Reshaping a nanobody interface against an Rrf2 family regulator

The target, a bacterial transcriptional regulator of the Rrf2 family: MSTVLKLSEAASIAFHAMLFVAENTDGPVSAKTIASALDVSEAHLAKVLQRLAGVGLLRSTRGPKGGFTLGKPAKKITLLDVYEAIEGALSSARCLFGTPICDRKQCIFGEILPEVSKRLREHMATKTLFQLAQ

The starting binder, a nanobody of 113 residues: QVQLVESGGGLVQPGRSLRLSCAASGYTISTGTMAWYRQAPGKQRELVASISARGQIYYADSVKGRFTISRDNGKNTVYLQMNSLKPEDTAVYYCNVILTRYWGQGTQVTVSS

In silico complex, binder last:
């Protein structure tokens, strides 16, 4: 089943990992803890956490009491920040196939794809982890 | 409409045991990660234990070896067996479905001599 928005398993894990860390502020949260909470393998999660830390959305600390904390305040982290850390820039979709396959000035599906994409982008750009970690 | 109802809290002496129950309705506990959190006065809420849909279990270091999380999918209920209780375990204990807004009302556990 295809979707109008490209959303990978890695992006889903990233959203939920970021939210979990935002909701558990009593010190650093280990990869093992996050993996158990999200019911995913540690190996798959580790790659996602590395990318999030690499862009500054998470902070990694070493040692037996180490783990992950938010790299900046939850009220400064948007869903779009997290999405783009994994998927790259979110752009308006103009064609159901991702790349235009017809040479028409107007899409046979009308304006539905750009309208949905715009609404989604606006939502993701305005919603913060702080608002969602309520 | 989802409800989580905790029970089993109380006042006990150090070294004693309590068993907390979290009965869920409107949510099938086998489909998600169920957790116990606790919050002592003046402290941040902390994750105590969790059990995932596939049976992955987590315990905080402070309770490992003393507390056991379990579930009965037939009764749609999650348990926390708390042995060798210490005064530091005094808190309100909450049942939660991880990454959702579904929280129980909390049950007070007080460990005092």
């Amino acid at each position: 089943m295809s979707t109008v928005l490209k959303l990978s398993e890695a992006a889903s894990i990233a959203f939920h990992a970021m939210l979990f860390v935002a909701e558990n502020t009593d010190g650093p949260v280990s990869a093992k803890t996050i993996a158990s909470a999200l019911d995913v393998s540690e190996a798959h999660l580790a790659k996602v956490l590395q990318r999030l830390a690499g862009v500054g959305l998470l902070r990694s600390t070493r040692g037996p009491k180490g783990g992950f904390t938010l790299g900046k305040p939850a009220k400064k982290i948007t869903l779009l920040d997290v999405y783009e850390a994994i998927e790259g820039a979110l752009s308006s979709a103009r064609c159901l196939f991702g790349t235009p396959i017809c040479d028409r000035k107007q899409c046979i599906f009308g304006e539905i794809l750009p309208e949905v994409s715009k609404r989604l982008r606006e939502h993701m750009a305005t919603k913060t982890l702080f608002q969602l970690a309520q | 409409q989802v409800q989580l109802v905790e029970s089993g809290g109380g006042l006990v002496q150090p070294g004693r045991s309590l068993r907390l129950s979290c009965a869920a309705s409107g949510y099938t506990i086998s489909t998600g990660t169920m957790a116990w959190y606790r919050q002592a006065p003046g402290k941040q809420r902390e994750l105590v234990a969790s059990i995932s849909a596939r049976g992955q279990i987590y315990y905080a270091d402070s309770v490992k070896g003393r507390f056991t999380i379990s579930r009965d999918n037939g009764k749609n209920t999650v348990y926390l067996q708390m042995n060798s209780l210490k005064p530091e375990d005094t808190a309100v204990y909450y049942c939660n479905v991880i990454l959702t807004r579904y929280w129980g009302q909390g049950t007070q556990v007080t460990v005092s001599s």

Numbering runs sequentially along each chain, without an antibody scheme. The site on the target takes in a helical stretch bearing His16, Leu19 and Phe20, a loop with Asn24, Thr25 and Asp26, another helical stretch from Lys32 to Leu38, and the loop residues Asp39, Val40 and Gln134. The nanobody's CDR3 lies against the Phe20 region, CDR1 and CDR2 meet the stretch from Thr33 to Asp39, and its framework faces the Asn24 loop.

All structures and binding effects described here are computed, not measured. Each variant makes one swap in the working design, the best sequence so far, and is compared with it.

The first variant changes Ser50 to Leu in the binder's CDR2, where the serine only grazes target Ser36. It is predicted to bind better and becomes the working design. Leu50 packs against target Ser36 and Ala37, although binder Gln44 loses a hydrogen bond to target Thr25. The longer, nonpolar side chain probably fills space along the helix that serine leaves empty.

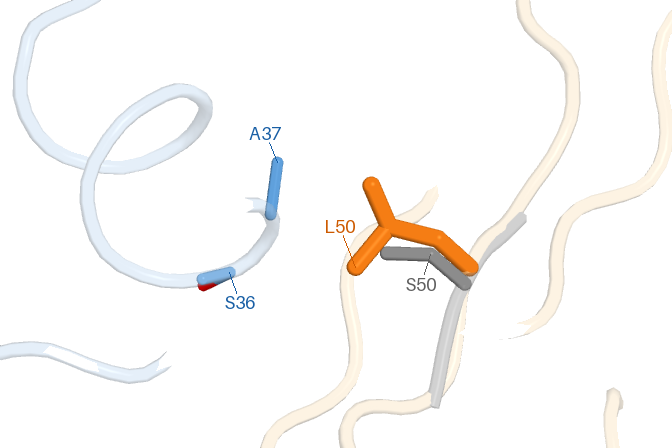
Ser50 to Leu beside target Ser36 and Ala37, with the old side chain in gray, the new one in orange and target residues in blue. The close-ups each come from a single predicted structure, whose polar contacts are dashed; a bond that most other predictions lack is treated as absent in the text.

Also in CDR2, binder Ala53 makes only slight contact with target Asp39. Changing Ala53 to Asn gives a predicted loss, so alanine stays. The asparagine gets no firmer hold on Asp39, while binder Arg54 loses its backbone hydrogen bond to that residue and binder Leu99 loses contact with target Leu38. The larger side chain may disturb the loop's fit around the aspartate.

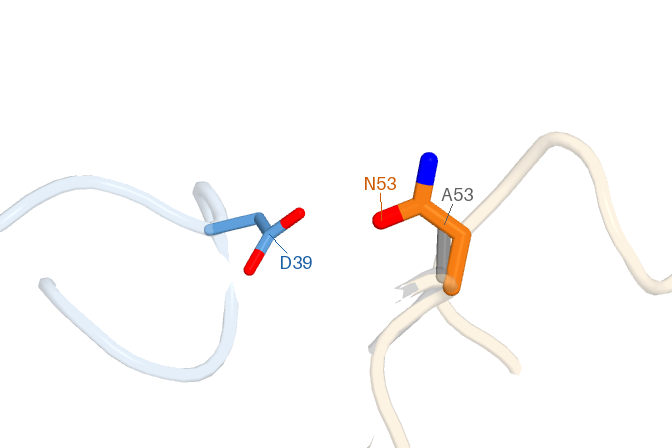
Ala53 to Asn, shown with target Asp39.

The next swap is Gly32 to Lys in CDR1, at a binder position with no steady target contact. Predicted binding is essentially unchanged, and glycine is retained. Lysine finds no steady partner either, which likely explains the indifference. The contact between binder Leu99 and target Leu38 lapses here too, at no evident cost.

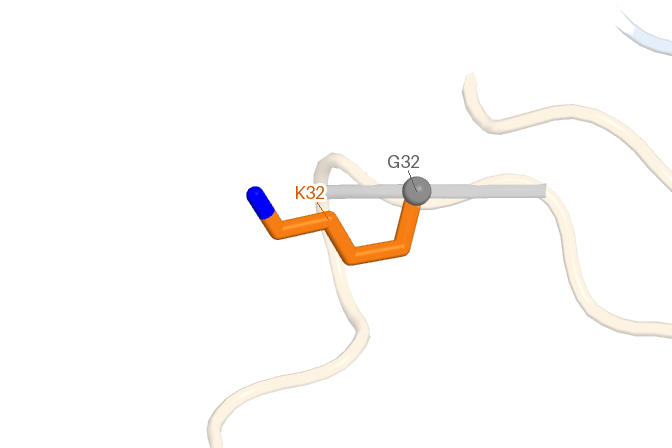
Gly32 to Lys, with no target residue near enough to be drawn.

Binder Ser52, in CDR2, packs against target Asp39 and hydrogen-bonds to it. Ser52 to Thr is predicted to be severely damaging and is discarded. The modelled complex has no reliable arrangement from which to read new contacts. Threonine keeps the hydroxyl but adds a methyl branch beside it, so the space may be too tight for even this conservative swap.

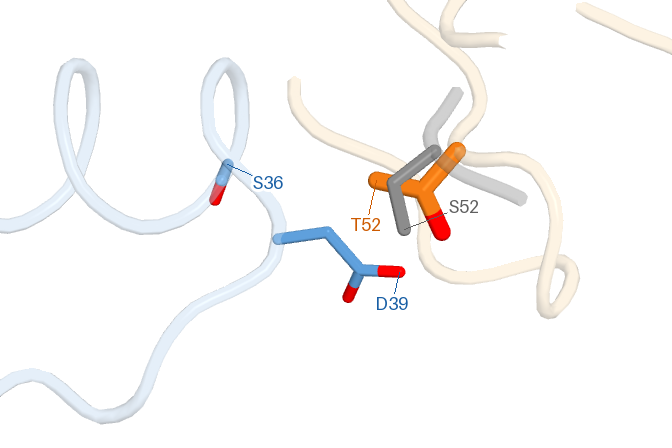
Ser52 to Thr near target Ser36 and Asp39.

In CDR3, the binder's Leu99 rests against target His16, Leu19, Phe20 and Leu38. A variant changing Leu99 to Arg underperforms badly in silico and is dropped. The nanobody can no longer be placed on the target with confidence. A plausible cause is that a long, charged side chain is poorly suited to this largely hydrophobic patch.

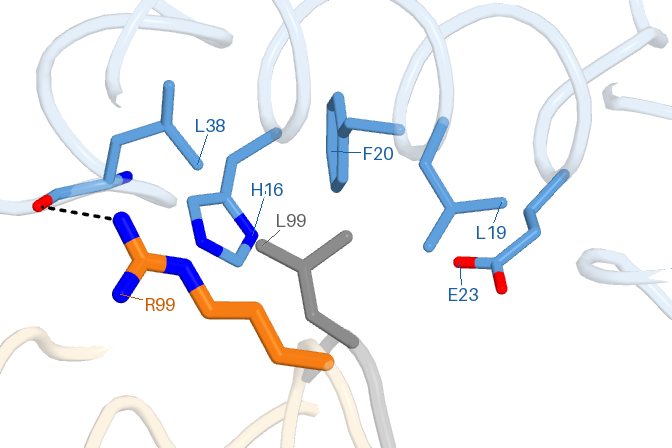
Leu99 to Arg among target His16, Leu19, Phe20, Glu23 and Leu38.

Leu99 to Ala instead shortens the binder side chain that covers this patch. The result is a large predicted loss, and leucine remains. Ala99 reaches only target His16. Binder Ile98 picks up a contact with target Ala37, but binder Gln56 lets go of target Ser36 and Asp39. Together with the arginine variant, this suggests that the position needs both nonpolar character and enough bulk to span the patch.

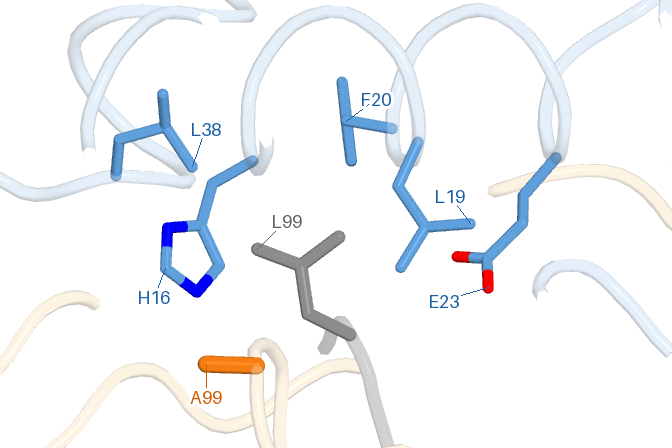
Leu99 to Ala, shown with target His16, Leu19, Phe20, Glu23 and Leu38.

Binder Tyr58, in CDR2, packs on target Thr33, and Tyr58 to Phe removes its hydroxyl. The swap is predicted to be tolerated, though without a gain that would carry it forward. Phe58 makes the same contact with the threonine, so the tyrosine hydroxyl appears to contribute little.

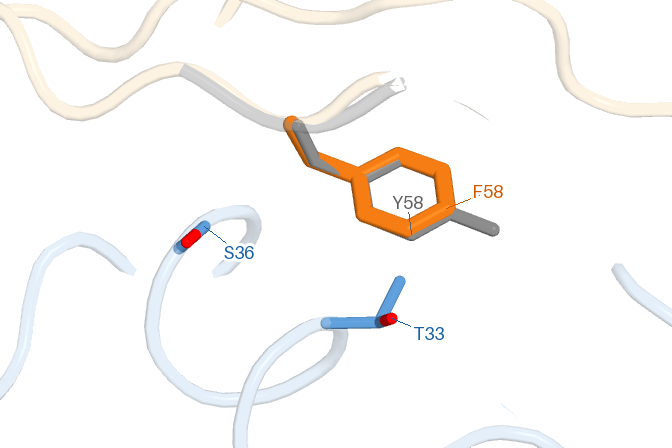
Tyr58 to Phe beside target Thr33 and Ser36.

The following variant changes Arg54 to Pro in CDR2. This binder arginine packs on target Asp39, forms a salt bridge with it, and shares hydrogen bonds with it that involve both backbones. The variant is predicted to bind far worse and is set aside. No dependable model of the complex emerges. Proline has neither a positive charge nor a backbone NH, and it also constrains the loop; any of these could account for the loss.

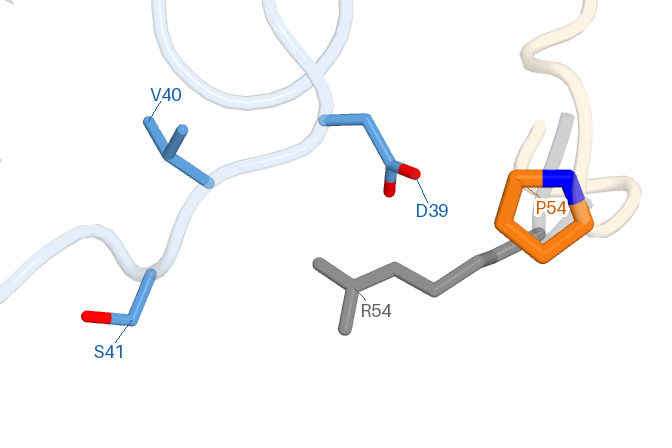
Arg54 to Pro near target Asp39, Val40 and Ser41.

Binder Arg101, in CDR3, merely brushes the target's C-terminal residues, Gln131 to Gln134. With Arg101 to Tyr, predicted binding stays about level, and the working design is unaltered. The tyrosine packs on target Gln134, while binder Leu99 loses touch with target Leu38. An added contact at this edge of the site apparently need not bring a net benefit.

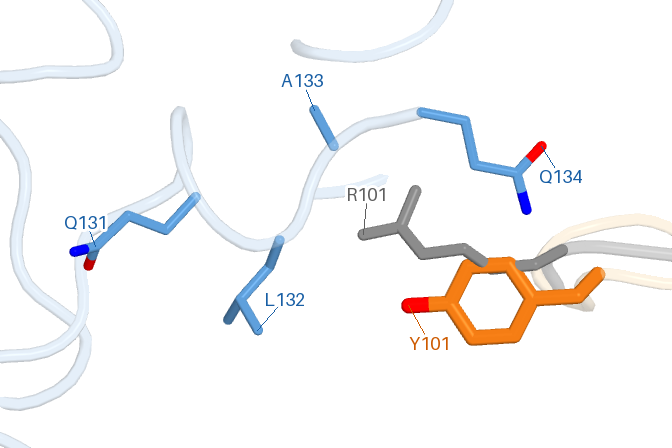
Arg101 to Tyr alongside target Gln131, Leu132, Ala133 and Gln134.

Arg54 to Glu reverses the charge of the binder residue that pairs with target Asp39. This variant underperforms in silico and is not kept. Glu54 preserves the packing and the hydrogen bond from its own backbone, and binder Gln56 gains a hydrogen bond to target Ser36, but the salt bridge gives way to neighboring negative charges. Repulsion probably contributes to the loss, and the surviving backbone bond may explain why it is milder than with proline.

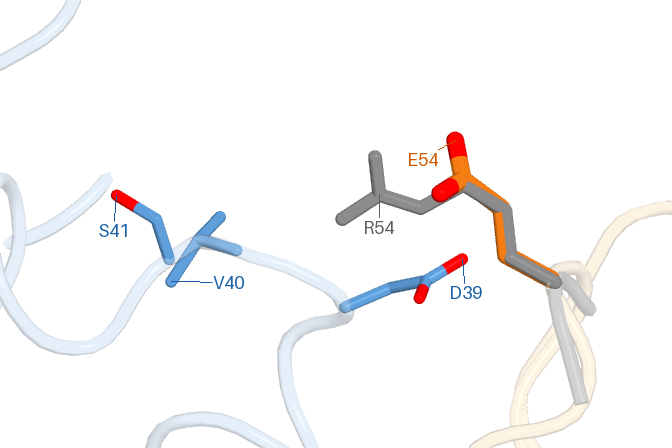
Arg54 to Glu, shown with target Asp39, Val40 and Ser41.

The binder's own Thr33, in CDR1, packs on target Ala37 and hydrogen-bonds to its backbone. Changing Thr33 to Ile produces a large predicted loss, so threonine stays. The position of the nanobody becomes uncertain. Isoleucine is branched like threonine but is larger and has no hydroxyl, so it likely forfeits the hydrogen bond and may also crowd the helix.

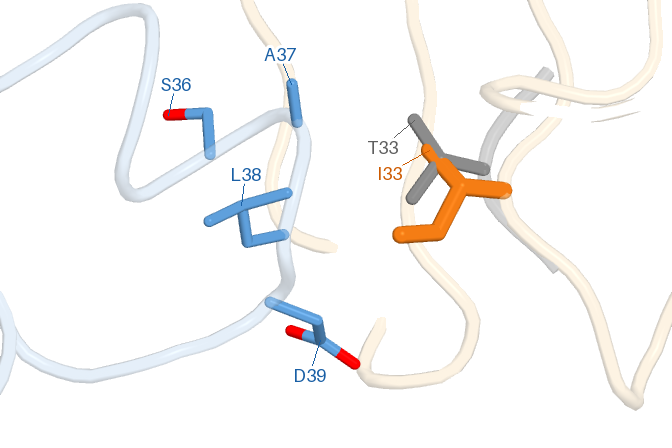
Binder Thr33 to Ile near target Ser36, Ala37, Leu38 and Asp39.

Arg101 to Gly removes the binder side chain that skims target Gln131 to Gln134. The swap is predicted to be advantageous, and Gly101 joins Leu50 in the working design. Glycine is only marginally in contact with target Gln134, and binder Leu99 again loses target Leu38. These contacts do not explain the gain. Since tyrosine makes no difference, relief of bulk or added backbone freedom in CDR3 is one possibility.

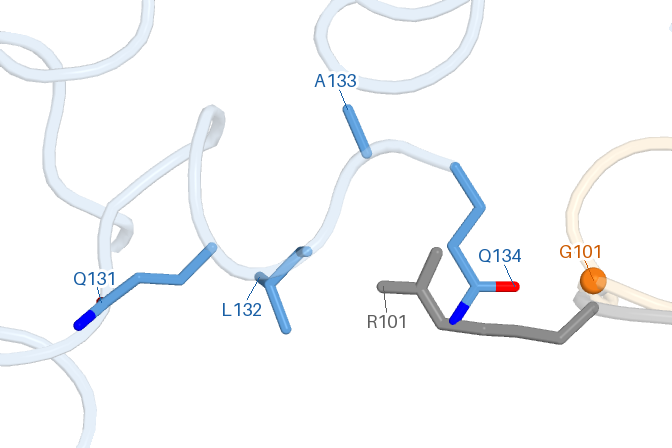
Arg101 to Gly alongside target Gln131 to Gln134.

Binder Ile98, in CDR3, packs against target Phe20. A variant changing Ile98 to Trp is predicted to bind much worse and is discarded. It yields no trustworthy docked structure. Although an aromatic ring can be a good partner for phenylalanine, the broad indole is probably too large for the space isoleucine occupies.

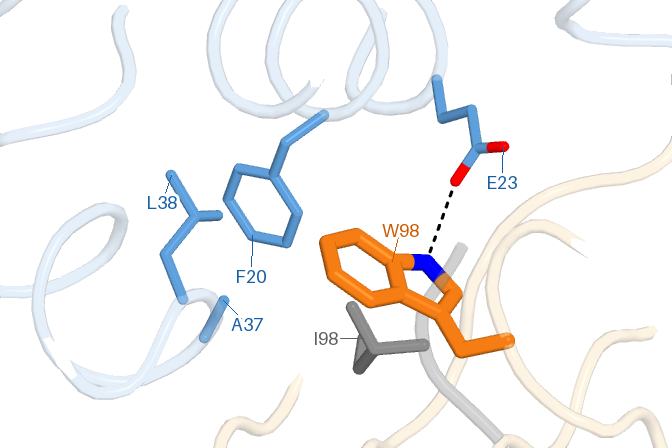
Ile98 to Trp among target Phe20, Glu23, Ala37 and Leu38.

Ser52 to His puts a ring in place of the binder hydroxyl that bonds to target Asp39. The swap is predicted to be highly damaging, and serine is retained. As with threonine, the complex cannot be modelled with confidence. Both replacements can donate a hydrogen bond and both are larger than serine, which points to size and geometry as the likely constraint.

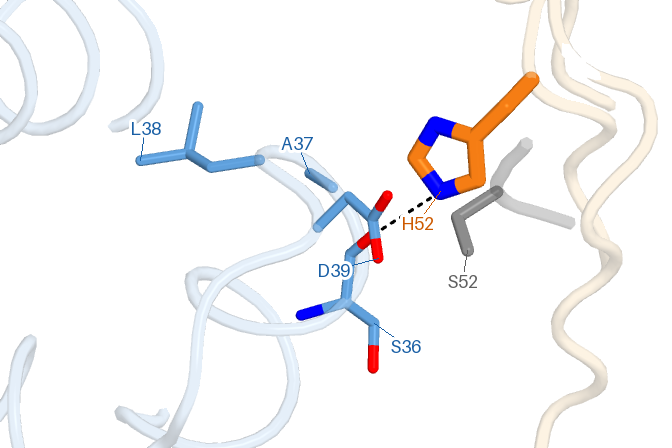
Ser52 to His near target Ser36, Ala37, Leu38 and Asp39.

Another variant changes binder Tyr58 to Asp, giving up the ring that lies on target Thr33. It outperforms the working design in silico and replaces it. Asp58 still packs on that threonine, now also hydrogen-bonds to it, and forms a salt bridge with target Lys32. The carboxylate seems to satisfy polar partners that neither tyrosine nor phenylalanine engages in this way.

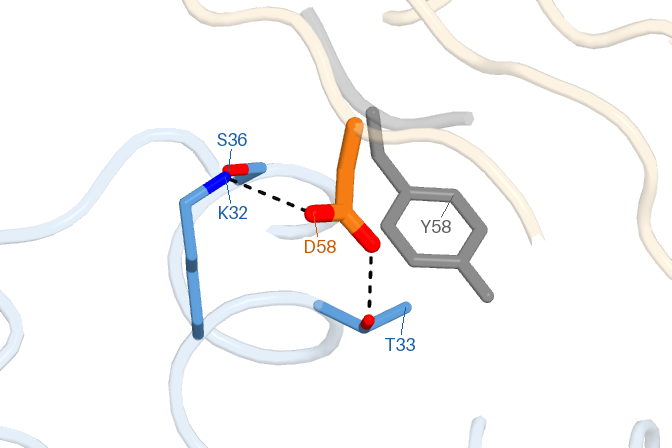
Tyr58 to Asp beside target Lys32, Thr33 and Ser36.

Leu50 to Phe enlarges the binder side chain that packs on target Ser36 and Ala37. The variant is predicted to bind worse, so leucine stays. Phe50 extends its packing to target Thr33, and binder Ala53 gains a backbone hydrogen bond to target Asp39. However, binder Ser52 stops packing on Asp39, and binder Asp58 loses its salt bridge with target Lys32. The ring seems to overfill a space that serine underfills, unsettling its neighbors.

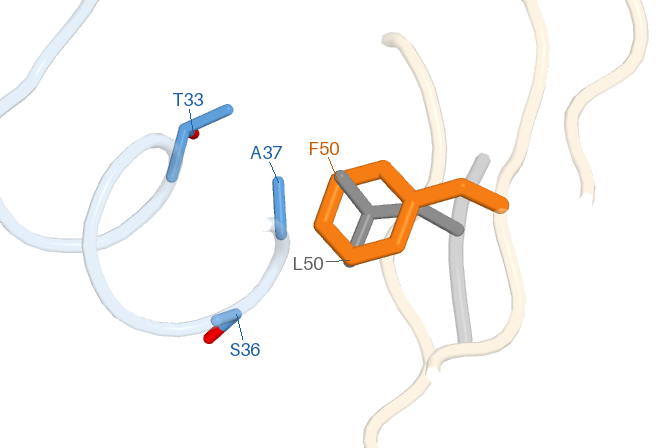
Leu50 to Phe against target Thr33, Ser36 and Ala37.

Binder Gln56, in CDR2, packs on target Ser36 and hydrogen-bonds to target Asp39. Gln56 to Tyr is predicted to be roughly neutral and is not adopted. The tyrosine packs against target Ser36, Asp39 and Val40 but lacks the hydrogen bond, so the wider contact may simply offset the lost polar one.

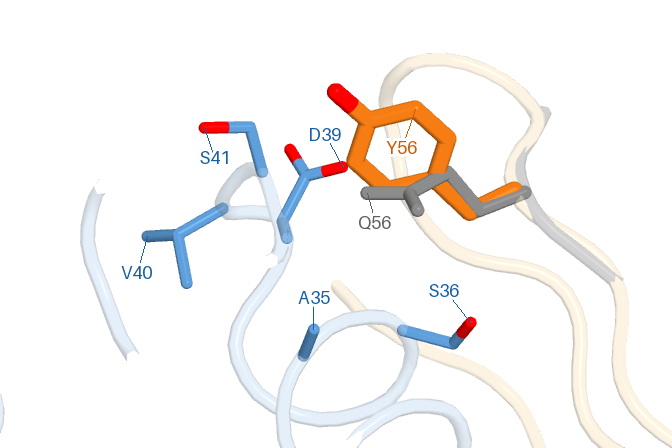
Gln56 to Tyr near target Ala35, Ser36, Asp39, Val40 and Ser41.

The best design overall combines Ser50 to Leu, Tyr58 to Asp and Arg101 to Gly. It is predicted to bind far better than the starting nanobody, and its interface is modelled with confidence.

The final sequence: QVQLVESGGGLVQPGRSLRLSCAASGYTISTGTMAWYRQAPGKQRELVALISARGQIDYADSVKGRFTISRDNGKNTVYLQMNSLKPEDTAVYYCNVILTGYWGQGTQVTVSS

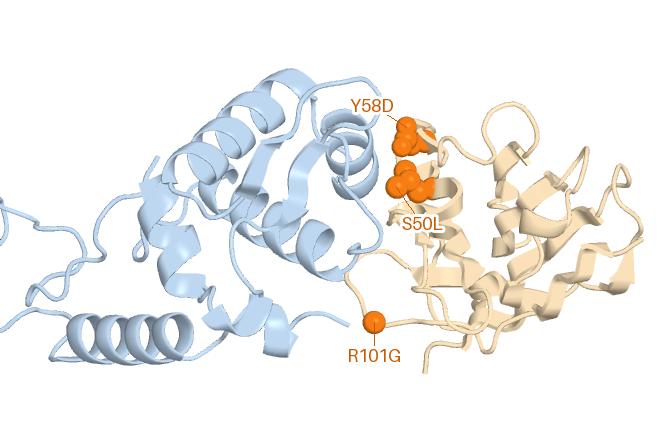
The final complex, with the target in pale blue, the binder in pale orange and the side chains that differ from the start as orange spheres.

Against this target, the predictions favor a closely fitted hydrophobic contact in CDR3: binder Leu99 on target His16, Leu19 and Phe20, with binder Ile98 beside it on Phe20. Along the other helical stretch, they favor threonine at binder position 33 to bond with the backbone of target Ala37, a medium-sized aliphatic residue at 50 to cover target Ser36 and Ala37, and aspartate at 58 to engage target Lys32 and Thr33. Target Asp39 is best served by a small hydroxyl at binder position 52 and an arginine at 54 that offers both positive charge and a backbone hydrogen bond.

The modelled edges are more forgiving. Binder position 32 accepts lysine, 56 accepts glutamine or tyrosine, and 101 does best with glycine. Binder Tyr37 and Arg45 hydrogen-bond to target Asn24 and the Gln134 backbone, respectively, but no variant tests their importance. The predictions argue against extra bulk at binder positions 52, 53 and 98, phenylalanine at 50, isoleucine at 33, proline or a negative charge at 54, and a charged or undersized side chain at 99.